# Fitting a helical minibinder to a single-stranded DNA-binding protein

The binder covered a surface of β-strands and adjoining loops on a single-stranded DNA-binding protein from Rhabditomorpha nematodes. Exposed aromatic side chains lay there among histidines, with charged and polar groups around the edges.

Target sequence: MLRSALTIPRLTVRSFSLSTRAASEAPSKKDVEDLFSEKPQDNKRSSFSKNHVEIVGGVAADPFHKLGQNNRGFTILNVITNNRYKLANGEFAESKERHTITFFGKKADYVAQNIKKGNRVMIEGRLHYSGGQLLENGDRTPKQTHIHGDNIQSLAPAKN

Starting binder, 64 residues: GDEDEEKREDLFVEMYTIIMNALSDRSDEEMDEMFDKMLDLFDENEDPDIIWDRFLKILREFLS

Modelled complex:
């Protein structure tokens, strides 16, 4: 017998019925001081967030890798994804998207040593937004989106 | 700590993009020199705003 029902992971849902603090007491002096503190409060105000990107595609060019003097390295990888869609006339078309992923540290070294143009890869990462830097003339650089790479796996080319 | 490192990483991506857009017609040696100078800014483990100001100075020298 396969263990299908027992192997499904269960997410622990954080459930807060009522904060015992919120309904029954006036705030203490410490609670008021914490309100005006810029330090993070150690209370139950944190919430779940998810920022996750998963990309499966082909590597468009050999990785661009540089290693700095403090052994700080980076690698930039460009991955192409294809989206096939149906036109109104019943024929299929394709659109391509190029994704730029940046890896830092030891992951950057791994990518530079093991990934080449033409490999198929699965990448996990996070969306980041940068830009808005002040230029000397008072203008700001445009906002831009980029992907910080967290994980990468080379896929077997013959089966995928 | 980790927040400053993420800011440095974001700034790096912006600086890389500027170099690729503004200097794309330069020789491979000039581009490699510019990237080496860029990387040296991050080896200082410095405040991101200071890194940005130094980058603008290097870029101005390179464009002059």
């Amino acid at each position: 017998m396969l263990r299908s029902a027992l192997t499904i992971p269960r997410l622990t849902v954080r459930s807060f019925s009522l904060s015992t603090r919120a309904a029954s007491e006036a705030p203490s002096k410490k609670d008021v001081e914490d309100l005006f503190s810029e330090k993070p409060q150690d209370n139950k105000r944190s919430s779940f967030s998810k920022n996750h990107v998963e990309i499966v595609g082909g590597v468009a060019a050999d990785p661009f890798h540089k290693l700095g003097q403090n052994n700080r390295g980076f690698t930039i990888l460009n991955v192409i994804t294809n989206n096939r869609y149906k036109l109104a006339n019943g024929e299929f078309a394709e659109s391509k998207e190029r994704h730029t992923i940046t890896f830092f540290g030891k992951k950057a070294d791994y990518v530079a040593q093991n990934i080449k143009k033409g490999n198929r890869v699965m990448i996990e990462g996070r969306l980041h937004y940068s830009g808005g830097q002040l230029l000397e003339n008072g203008d700001r650089t445009p906002k831009q989106t980029h992907i910080h790479g967290d994980n990468i796996q080379s896929l077997a080319p013959a089966k995928n | 700590g980790d927040e400053d490192e993420e800011k440095r990483e974001d700034l790096f991506v912006e600086m890389y993009t500027i170099i690729m857009n503004a200097l794309s017609d330069r020789s491979d040696e000039e581009m490699d020199e510019m990237f080496d100078k860029m990387l040296d800014l991050f080896d200082e483990n410095e405040d991101p705003d200071i890194i940005w100001d130094r980058f603008l100075k290097i870029l101005r020298e390179f464009l002059s």

Of the binder's three helices, helix 1 ran across the target's Phe74, Phe104, His128 and His146. Helix 2 lay against target residues Phe64 to Asn70, and helix 3 reached the target's Gln133 and Glu136.

All structures and outcomes here were computed, and none was confirmed by experiment. Each design added mutations to the template, the best binder up to that point, and was compared with it.

## Design 1: D36G/D43N

D36G/D43N was predicted to be tolerated, and the template stayed as it was. In helix 2, Gly36 gave up the aspartate's salt bridge to the target's Lys66. Asn43 kept a hydrogen bond to the backbone of target Gln69 but lost contact with Asn70 as the binder shifted. Neither negative charge seemed essential.

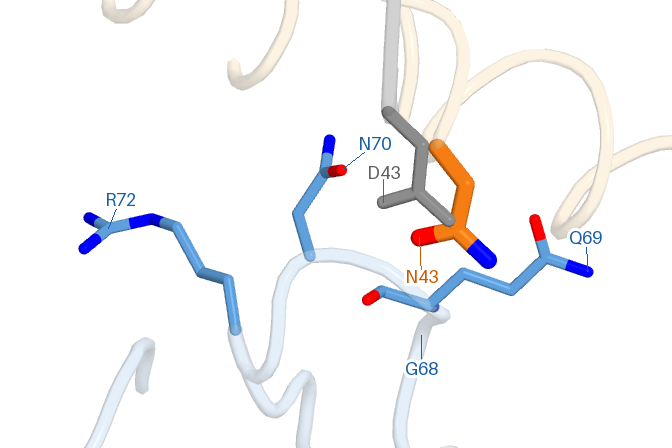
D43N beside target Gly68, Gln69, Asn70 and Arg72, with the old side chain gray, the new one orange and target residues blue. Only one of the repeated predictions is pictured each time, with dashes for its possible hydrogen bonds; some don't hold up in repeat predictions, and the text doesn't count them.

## Design 2: E9L/F35M

With E9L/F35M, predicted affinity was lower. Glu9 of helix 1 had rested on the target's Phe104, and Phe35 of helix 2 on its Phe64. Leucine and methionine can both pack against aromatic rings, but this binder could not be placed reliably, leaving the cause unresolved.

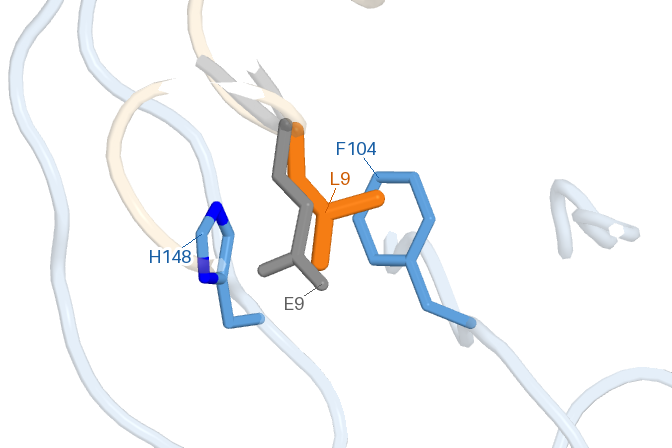
E9L overlaid on the template's pose, near target Phe104 and His148.

## Design 3: D10A/R60N

D10A/R60N performed about as well as the template in silico and was not adopted. Ala10 lost the aspartate's hydrogen bonds to target His128 and His148, while Asn60 in helix 3 lost the salt bridge to target Glu136. The binder shifted, bringing its Val13 onto the target's Phe104, which may have compensated.

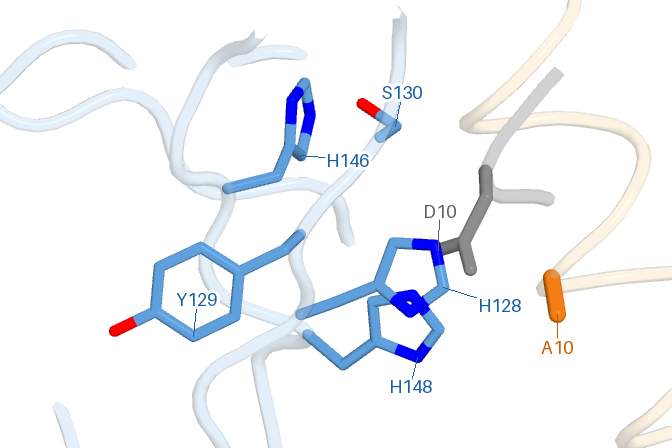
D10A near target His128, His146 and His148.

## Design 4: E14A/D43H

E14A/D43H was expected to reduce affinity. Binder Glu14 had hydrogen-bonded to the target's Thr141 and Gly131 backbone, which alanine's methyl group cannot do. Histidine also put a bulkier group where Asp43 had met the target's Gly68 to Asn70. The modelled complex was too uncertain to show which mattered.

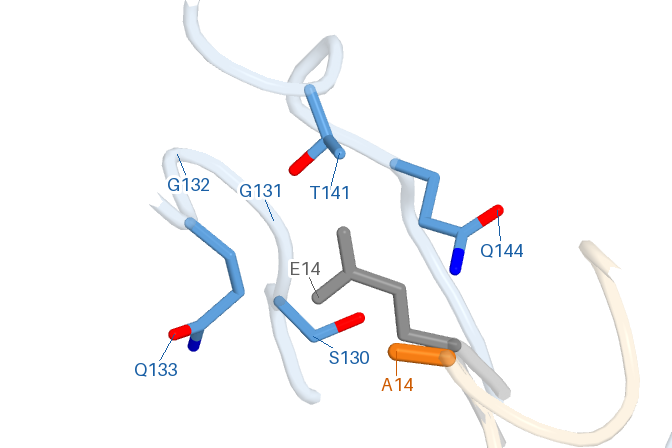
E14A overlaid on the template's pose, near target Gly131, Gln133 and Thr141.

## Design 5: E6K/E9D/D43N

E6K/E9D/D43N underperformed in silico and yielded no dependable structure. Lys6 reversed a charge that had paired with the target's Arg126, and Asp9 shortened the side chain lying on target Phe104. Since D43N had been tolerated in design 1, these helix 1 mutations were the likelier cause.

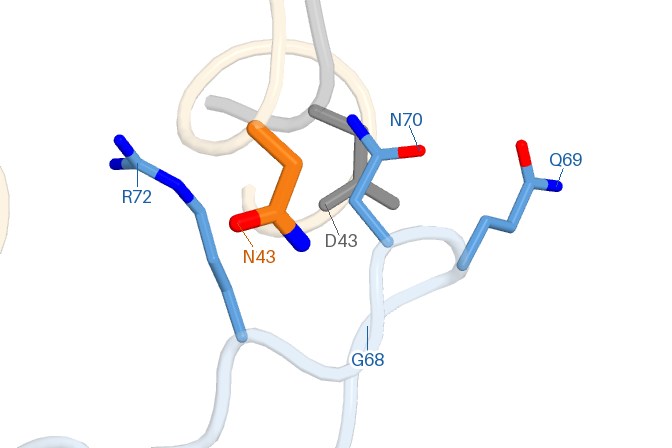
D43N overlaid on the template's pose, beside target Gly68, Gln69, Asn70 and Arg72.

## Design 6: D10E/R60K

D10E/R60K was predicted to be damaging. Both mutations preserved charge but altered reach, one toward the target's His128 and His148, the other toward its Glu136. With no reliable pose to inspect, and with design 3 having tolerated the loss of those same bonds, the contacts offered no explanation.

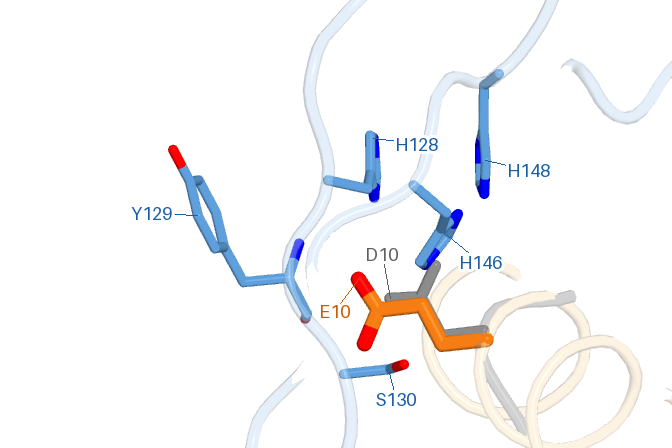
D10E overlaid on the template's pose, near target His128 and His148.

## Design 7: L11F/D32T

Predicted affinity fell with L11F/D32T. Binder Leu11 had made no lasting target contact, and Asp32 had only grazed the target's Lys66. A larger ring in helix 1 or a β-branched residue in helix 2 might have disturbed the binder's own fold, but the uncertain structure could not confirm this.

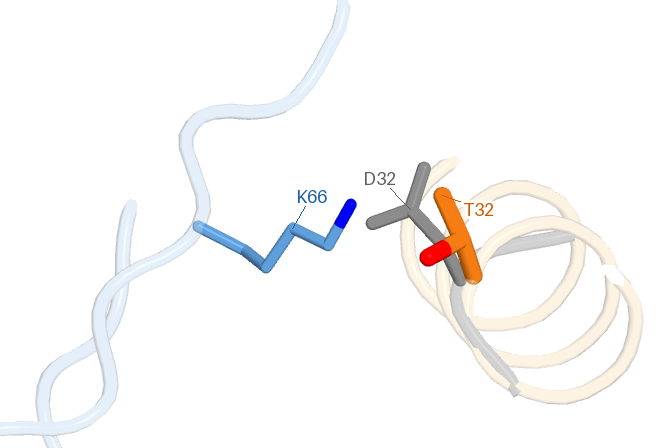
D32T overlaid on the template's pose, near target Lys66.

## Design 8: E14Q/R60M

E14Q/R60M was expected to reduce affinity, and its placement on the target was unclear. The mutations neutralized binder Glu14, near target Gly131 and Thr141, and Arg60, the partner of target Glu136. Design 3 had managed without the latter bridge, so this result and design 4 hinted that a carboxylate mattered at position 14.

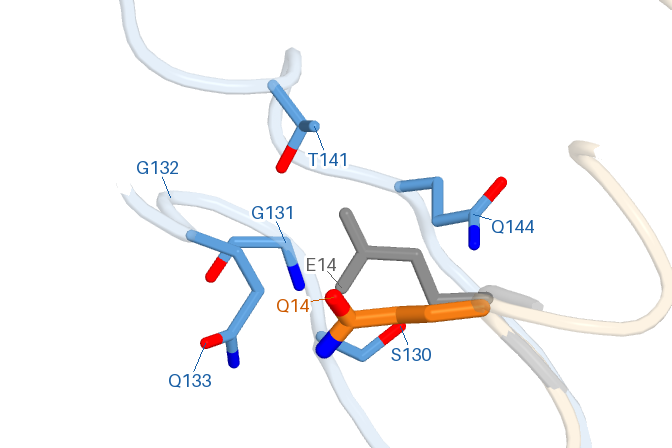
E14Q overlaid on the template's pose, near target Gly131, Gln133 and Thr141.

## Design 9: D10Y/V13M/E44Q

D10Y/V13M/E44Q was predicted to be advantageous and became the template. Tyr10 packed against target His128 in place of the aspartate's hydrogen bonds. Where Val13 had touched the target's Thr102 and His146, the longer, flexible Met13 reached Phe104, His128, His146 and His148. Gln44, in a binder loop, merely brushed target Arg72, as Glu44 had brushed Asn70.

In the shifted pose, binder Glu9 also hydrogen-bonded to target His148. Fuller coverage of the aromatic rings plausibly explained the gain, though no mutation was tested alone.

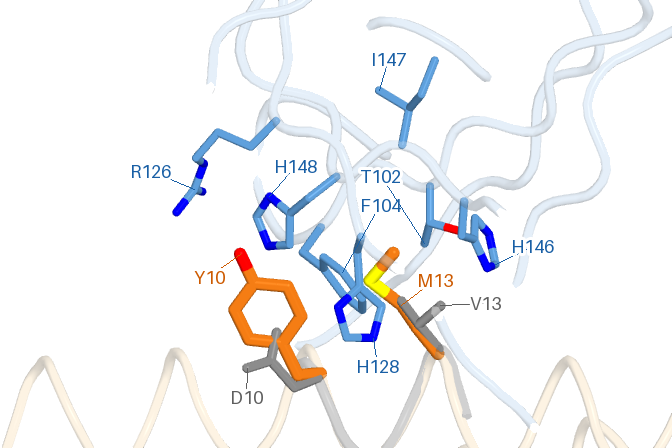
V13M and D10Y near target Phe104, His128, His146 and His148, with the old binder overlaid on the new pose.

## Design 10: Y10N/T17V

Y10N/T17V underperformed the new template in silico. Asn10 still touched target His128, but without an aromatic ring. Val17 kept threonine's packing against the target's Ser130 and Gln144 while lacking the hydroxyl that had bonded to Ser130. Either loss could have contributed.

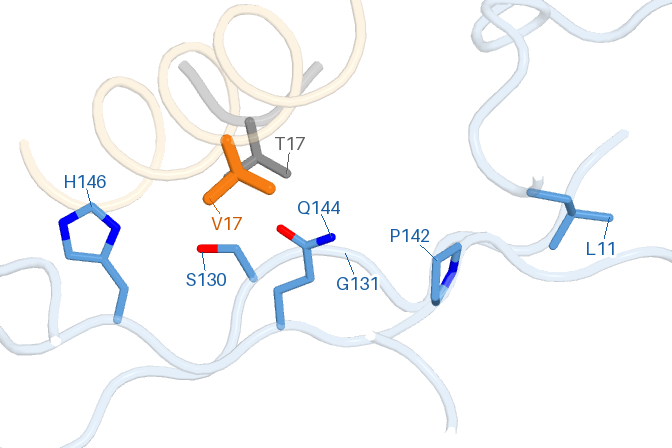
T17V near target Ser130, Gln144 and His146.

## Design 11: E14D/K57R

With E14D/K57R, predicted affinity was much higher, and both mutations were carried forward. Glu14 had been hydrogen-bonding to the target's His128, Gln133 and Gly131 backbone. The shorter Asp14 bonded to His128 and Ser130 and formed a salt bridge with target Lys29. Position 57 in helix 3 had no steady target contact before or after.

The pose shifted, and binder Phe42 and Asp43 gained contacts with target Gly73 and Asn70, respectively. A shorter carboxylate may have let the binder seat better, although a contribution from Arg57 could not be excluded.

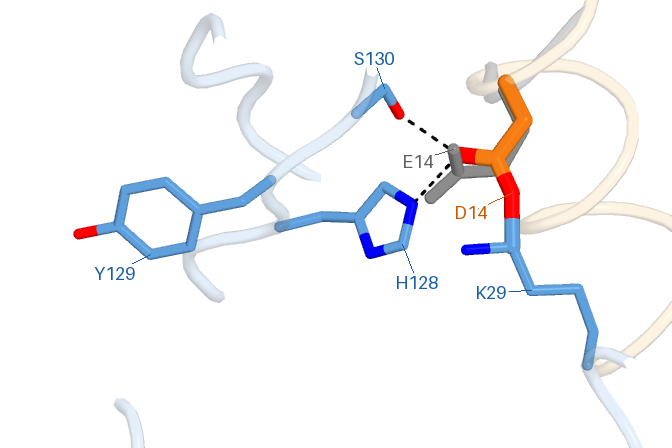
E14D near target Lys29, His128 and Ser130, with the old binder overlaid on the new pose.

## Design 12: R8L/M13I/S24A

R8L/M13I/S24A was predicted to be severely damaging, and no credible pose emerged. Binder Arg8 had lain against target Arg72, whereas Ser24 sat in a loop without steady target contact. Met13 had nestled among the target's Phe104 and histidines, where a shorter, branched isoleucine might fit poorly. That mutation was a plausible but unproven cause.

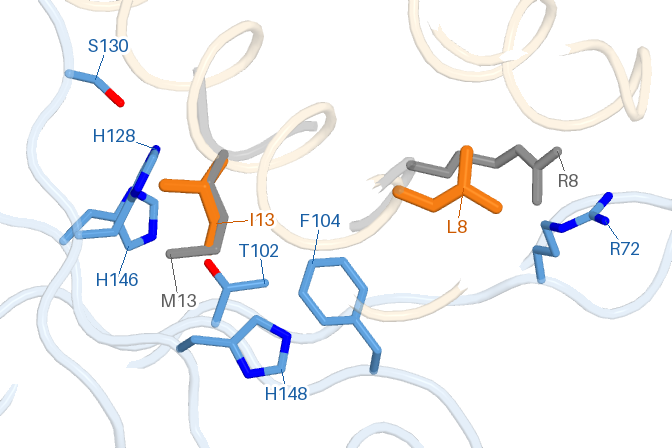
M13I and R8L overlaid on the template's pose, near target Arg72, Phe104, His128, His146 and His148.

## Design 13: A22R/L56K

A22R/L56K was expected to enhance affinity, and it replaced the template. Ala22 in helix 1 had scarcely touched the target, but Arg22 formed a salt bridge with target Asp139 and packed on Thr141. Lys56 just reached the target's Glu136, where leucine had made no steady contact.

As the binder shifted, its Ile18 and Asn21 settled onto target Thr141 and Pro142, respectively, while its Asp14 traded the bond to Ser130 for one to the Gly131 backbone. Added positive charge probably suited this acidic stretch of the target.

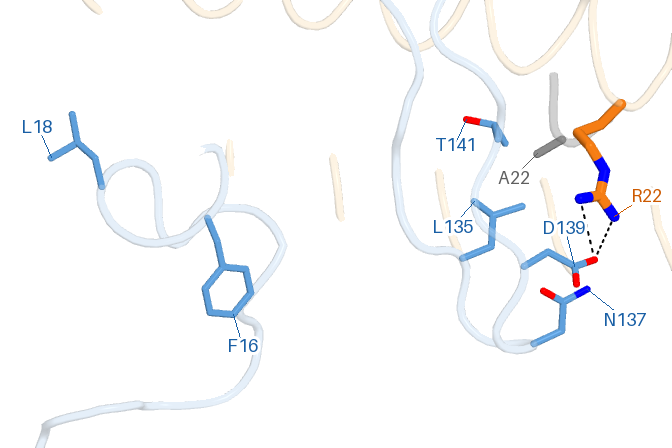
A22R near target Leu135, Asp139 and Thr141.

## Design 14: L39Y/Q44W/R60N

Predicted affinity dropped sharply with L39Y/Q44W/R60N. Leu39 had fitted against the target's Lys66, Leu67, Gly68 and Phe74; the larger tyrosine left Leu67 and Gly68 and touched Phe64. Trp44 packed on target Arg72 and Phe104 but lost the backbone hydrogen bond to Arg72, and Asn60 gave up the Glu136 bridge. Because R60N had been tolerated earlier, displacement by the bulky rings seemed the likelier cause.

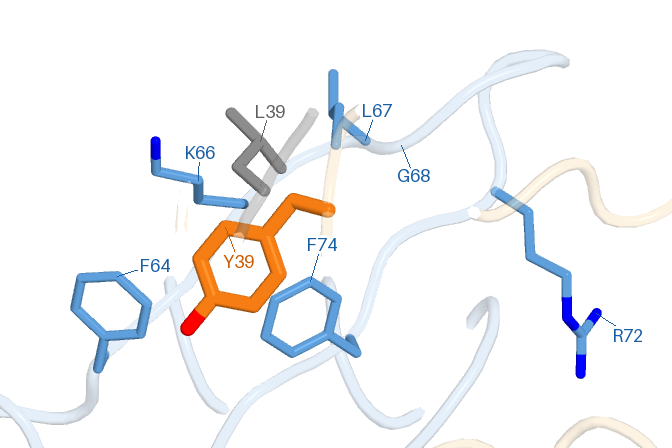
L39Y near target Phe64, Lys66, Leu67, Gly68 and Phe74.

## Design 15: R8L/K37I

R8L/K37I underperformed in silico. Leu8 removed a like-charge pairing with target Arg72, but also most of the packing against it. Position 37 had no steady target contact in either form. Binder Phe12 and Phe42 lost touch with target Ile76 and Gly73, respectively, suggesting that any electrostatic relief was outweighed by a looser fit.

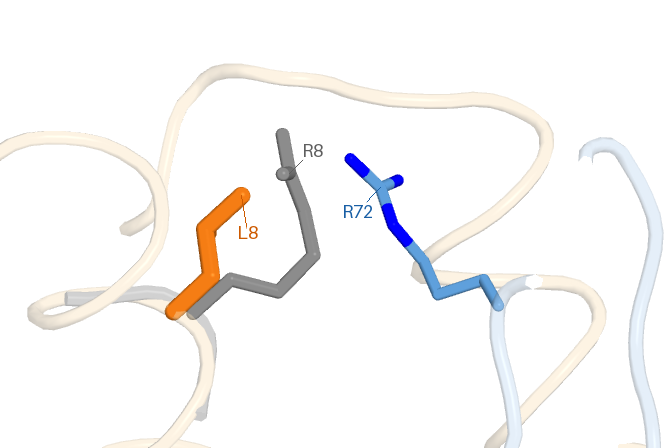
R8L beside target Arg72.

## Design 16: F35I/I58S

F35I/I58S was predicted to be damaging. Ile35 kept the phenylalanine's contact with target Phe64 and added Lys66 and Phe74, while position 58 in helix 3 stayed off the interface. However, the binder shifted, its Phe12 leaving target Ile76 and its Leu39 leaving Leu67. New contacts at one position did not ensure a better overall fit.

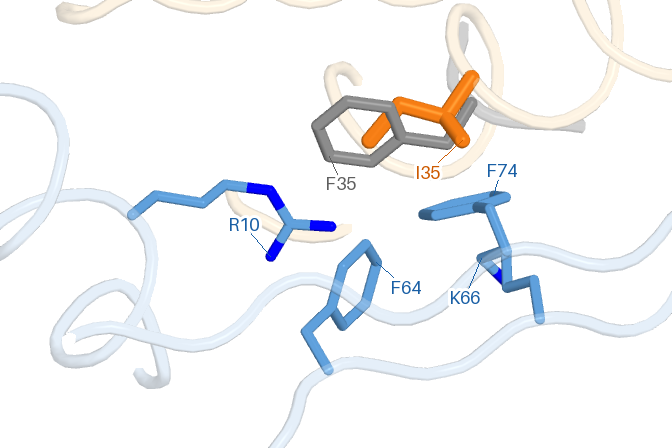
F35I near target Phe64, Lys66 and Phe74, with the old binder overlaid on the new pose.

## Design 17: N21Q/I58S

N21Q/I58S left predicted affinity essentially unchanged and was not retained. Asn21 had packed on target Pro142; the longer Gln21 bonded to its backbone and packed on Gln144. Contacts elsewhere were both gained and lost. Ser58 again made no steady target contact, and its tolerance here pointed toward F35I as the liability in design 16.

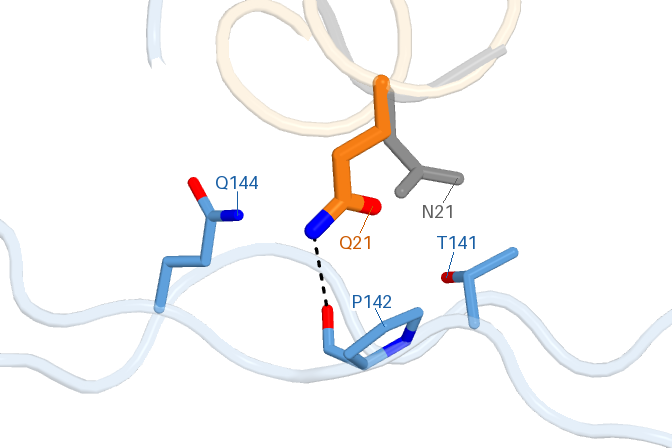
N21Q near target Thr141, Pro142 and Gln144, with the old binder overlaid on the new pose.

## Design 18: Y10S/F12A

Y10S/F12A was expected to reduce affinity greatly. Tyr10 had covered target His128 and His148, whereas serine only skimmed His148. Phe12 had packed against the target's Phe74, Ile76, Thr102 and Phe104, of which alanine retained only Phe104. Removing both rings probably hollowed out the center of the interface, though their separate shares were unknown.

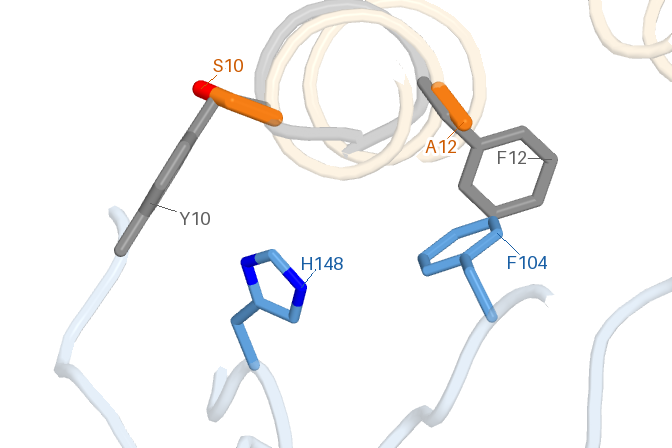
F12A and Y10S near target Phe104 and His148, with the old binder overlaid on the new pose.

## What the predictions favor

Design 13 was the best overall. It carried D10Y/V13M/E14D/A22R/E44Q/L56K/K57R, had a confidently modelled interface and far outperformed the starting binder in silico.

Final binder: GDEDEEKREYLFMDMYTIIMNRLSDRSDEEMDEMFDKMLDLFDQNEDPDIIWDRFKRILREFLS

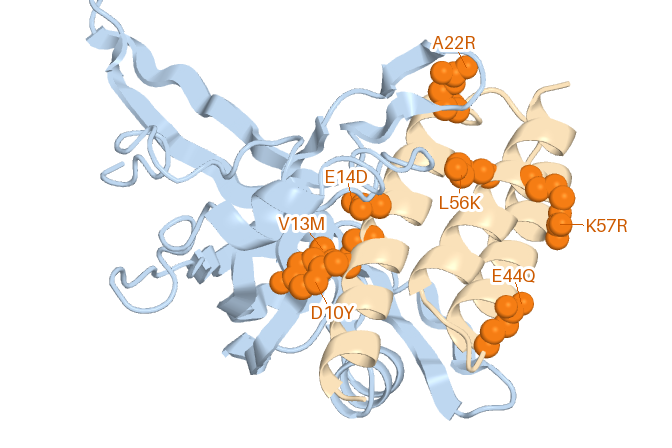
The final complex, with the target pale blue, the binder pale orange and side chains differing from the start as orange spheres.

Because mutations came in groups, preferences at single positions remained inferences. The predictions favored a helix 1 with aromatic rings at positions 10 and 12 and a flexible methionine at 13, together covering the target's Phe74, Phe104 and histidines. Alongside this core, they favored a short carboxylate at binder position 14 near target His128, a hydroxyl at 17 near Ser130, and arginine at 22 facing Asp139. On helix 2, Phe35 and Leu39 suited the target surface around Phe64 and Phe74.

The peripheral salt bridges from binder positions 36 and 60 appeared dispensable in the starting design. The changes to avoid, on this computed evidence, were shrinking the core side chains, neutralizing position 14, placing bulky rings at 39 and 44, and replacing the binder's Arg8 with leucine merely because it lay near another arginine.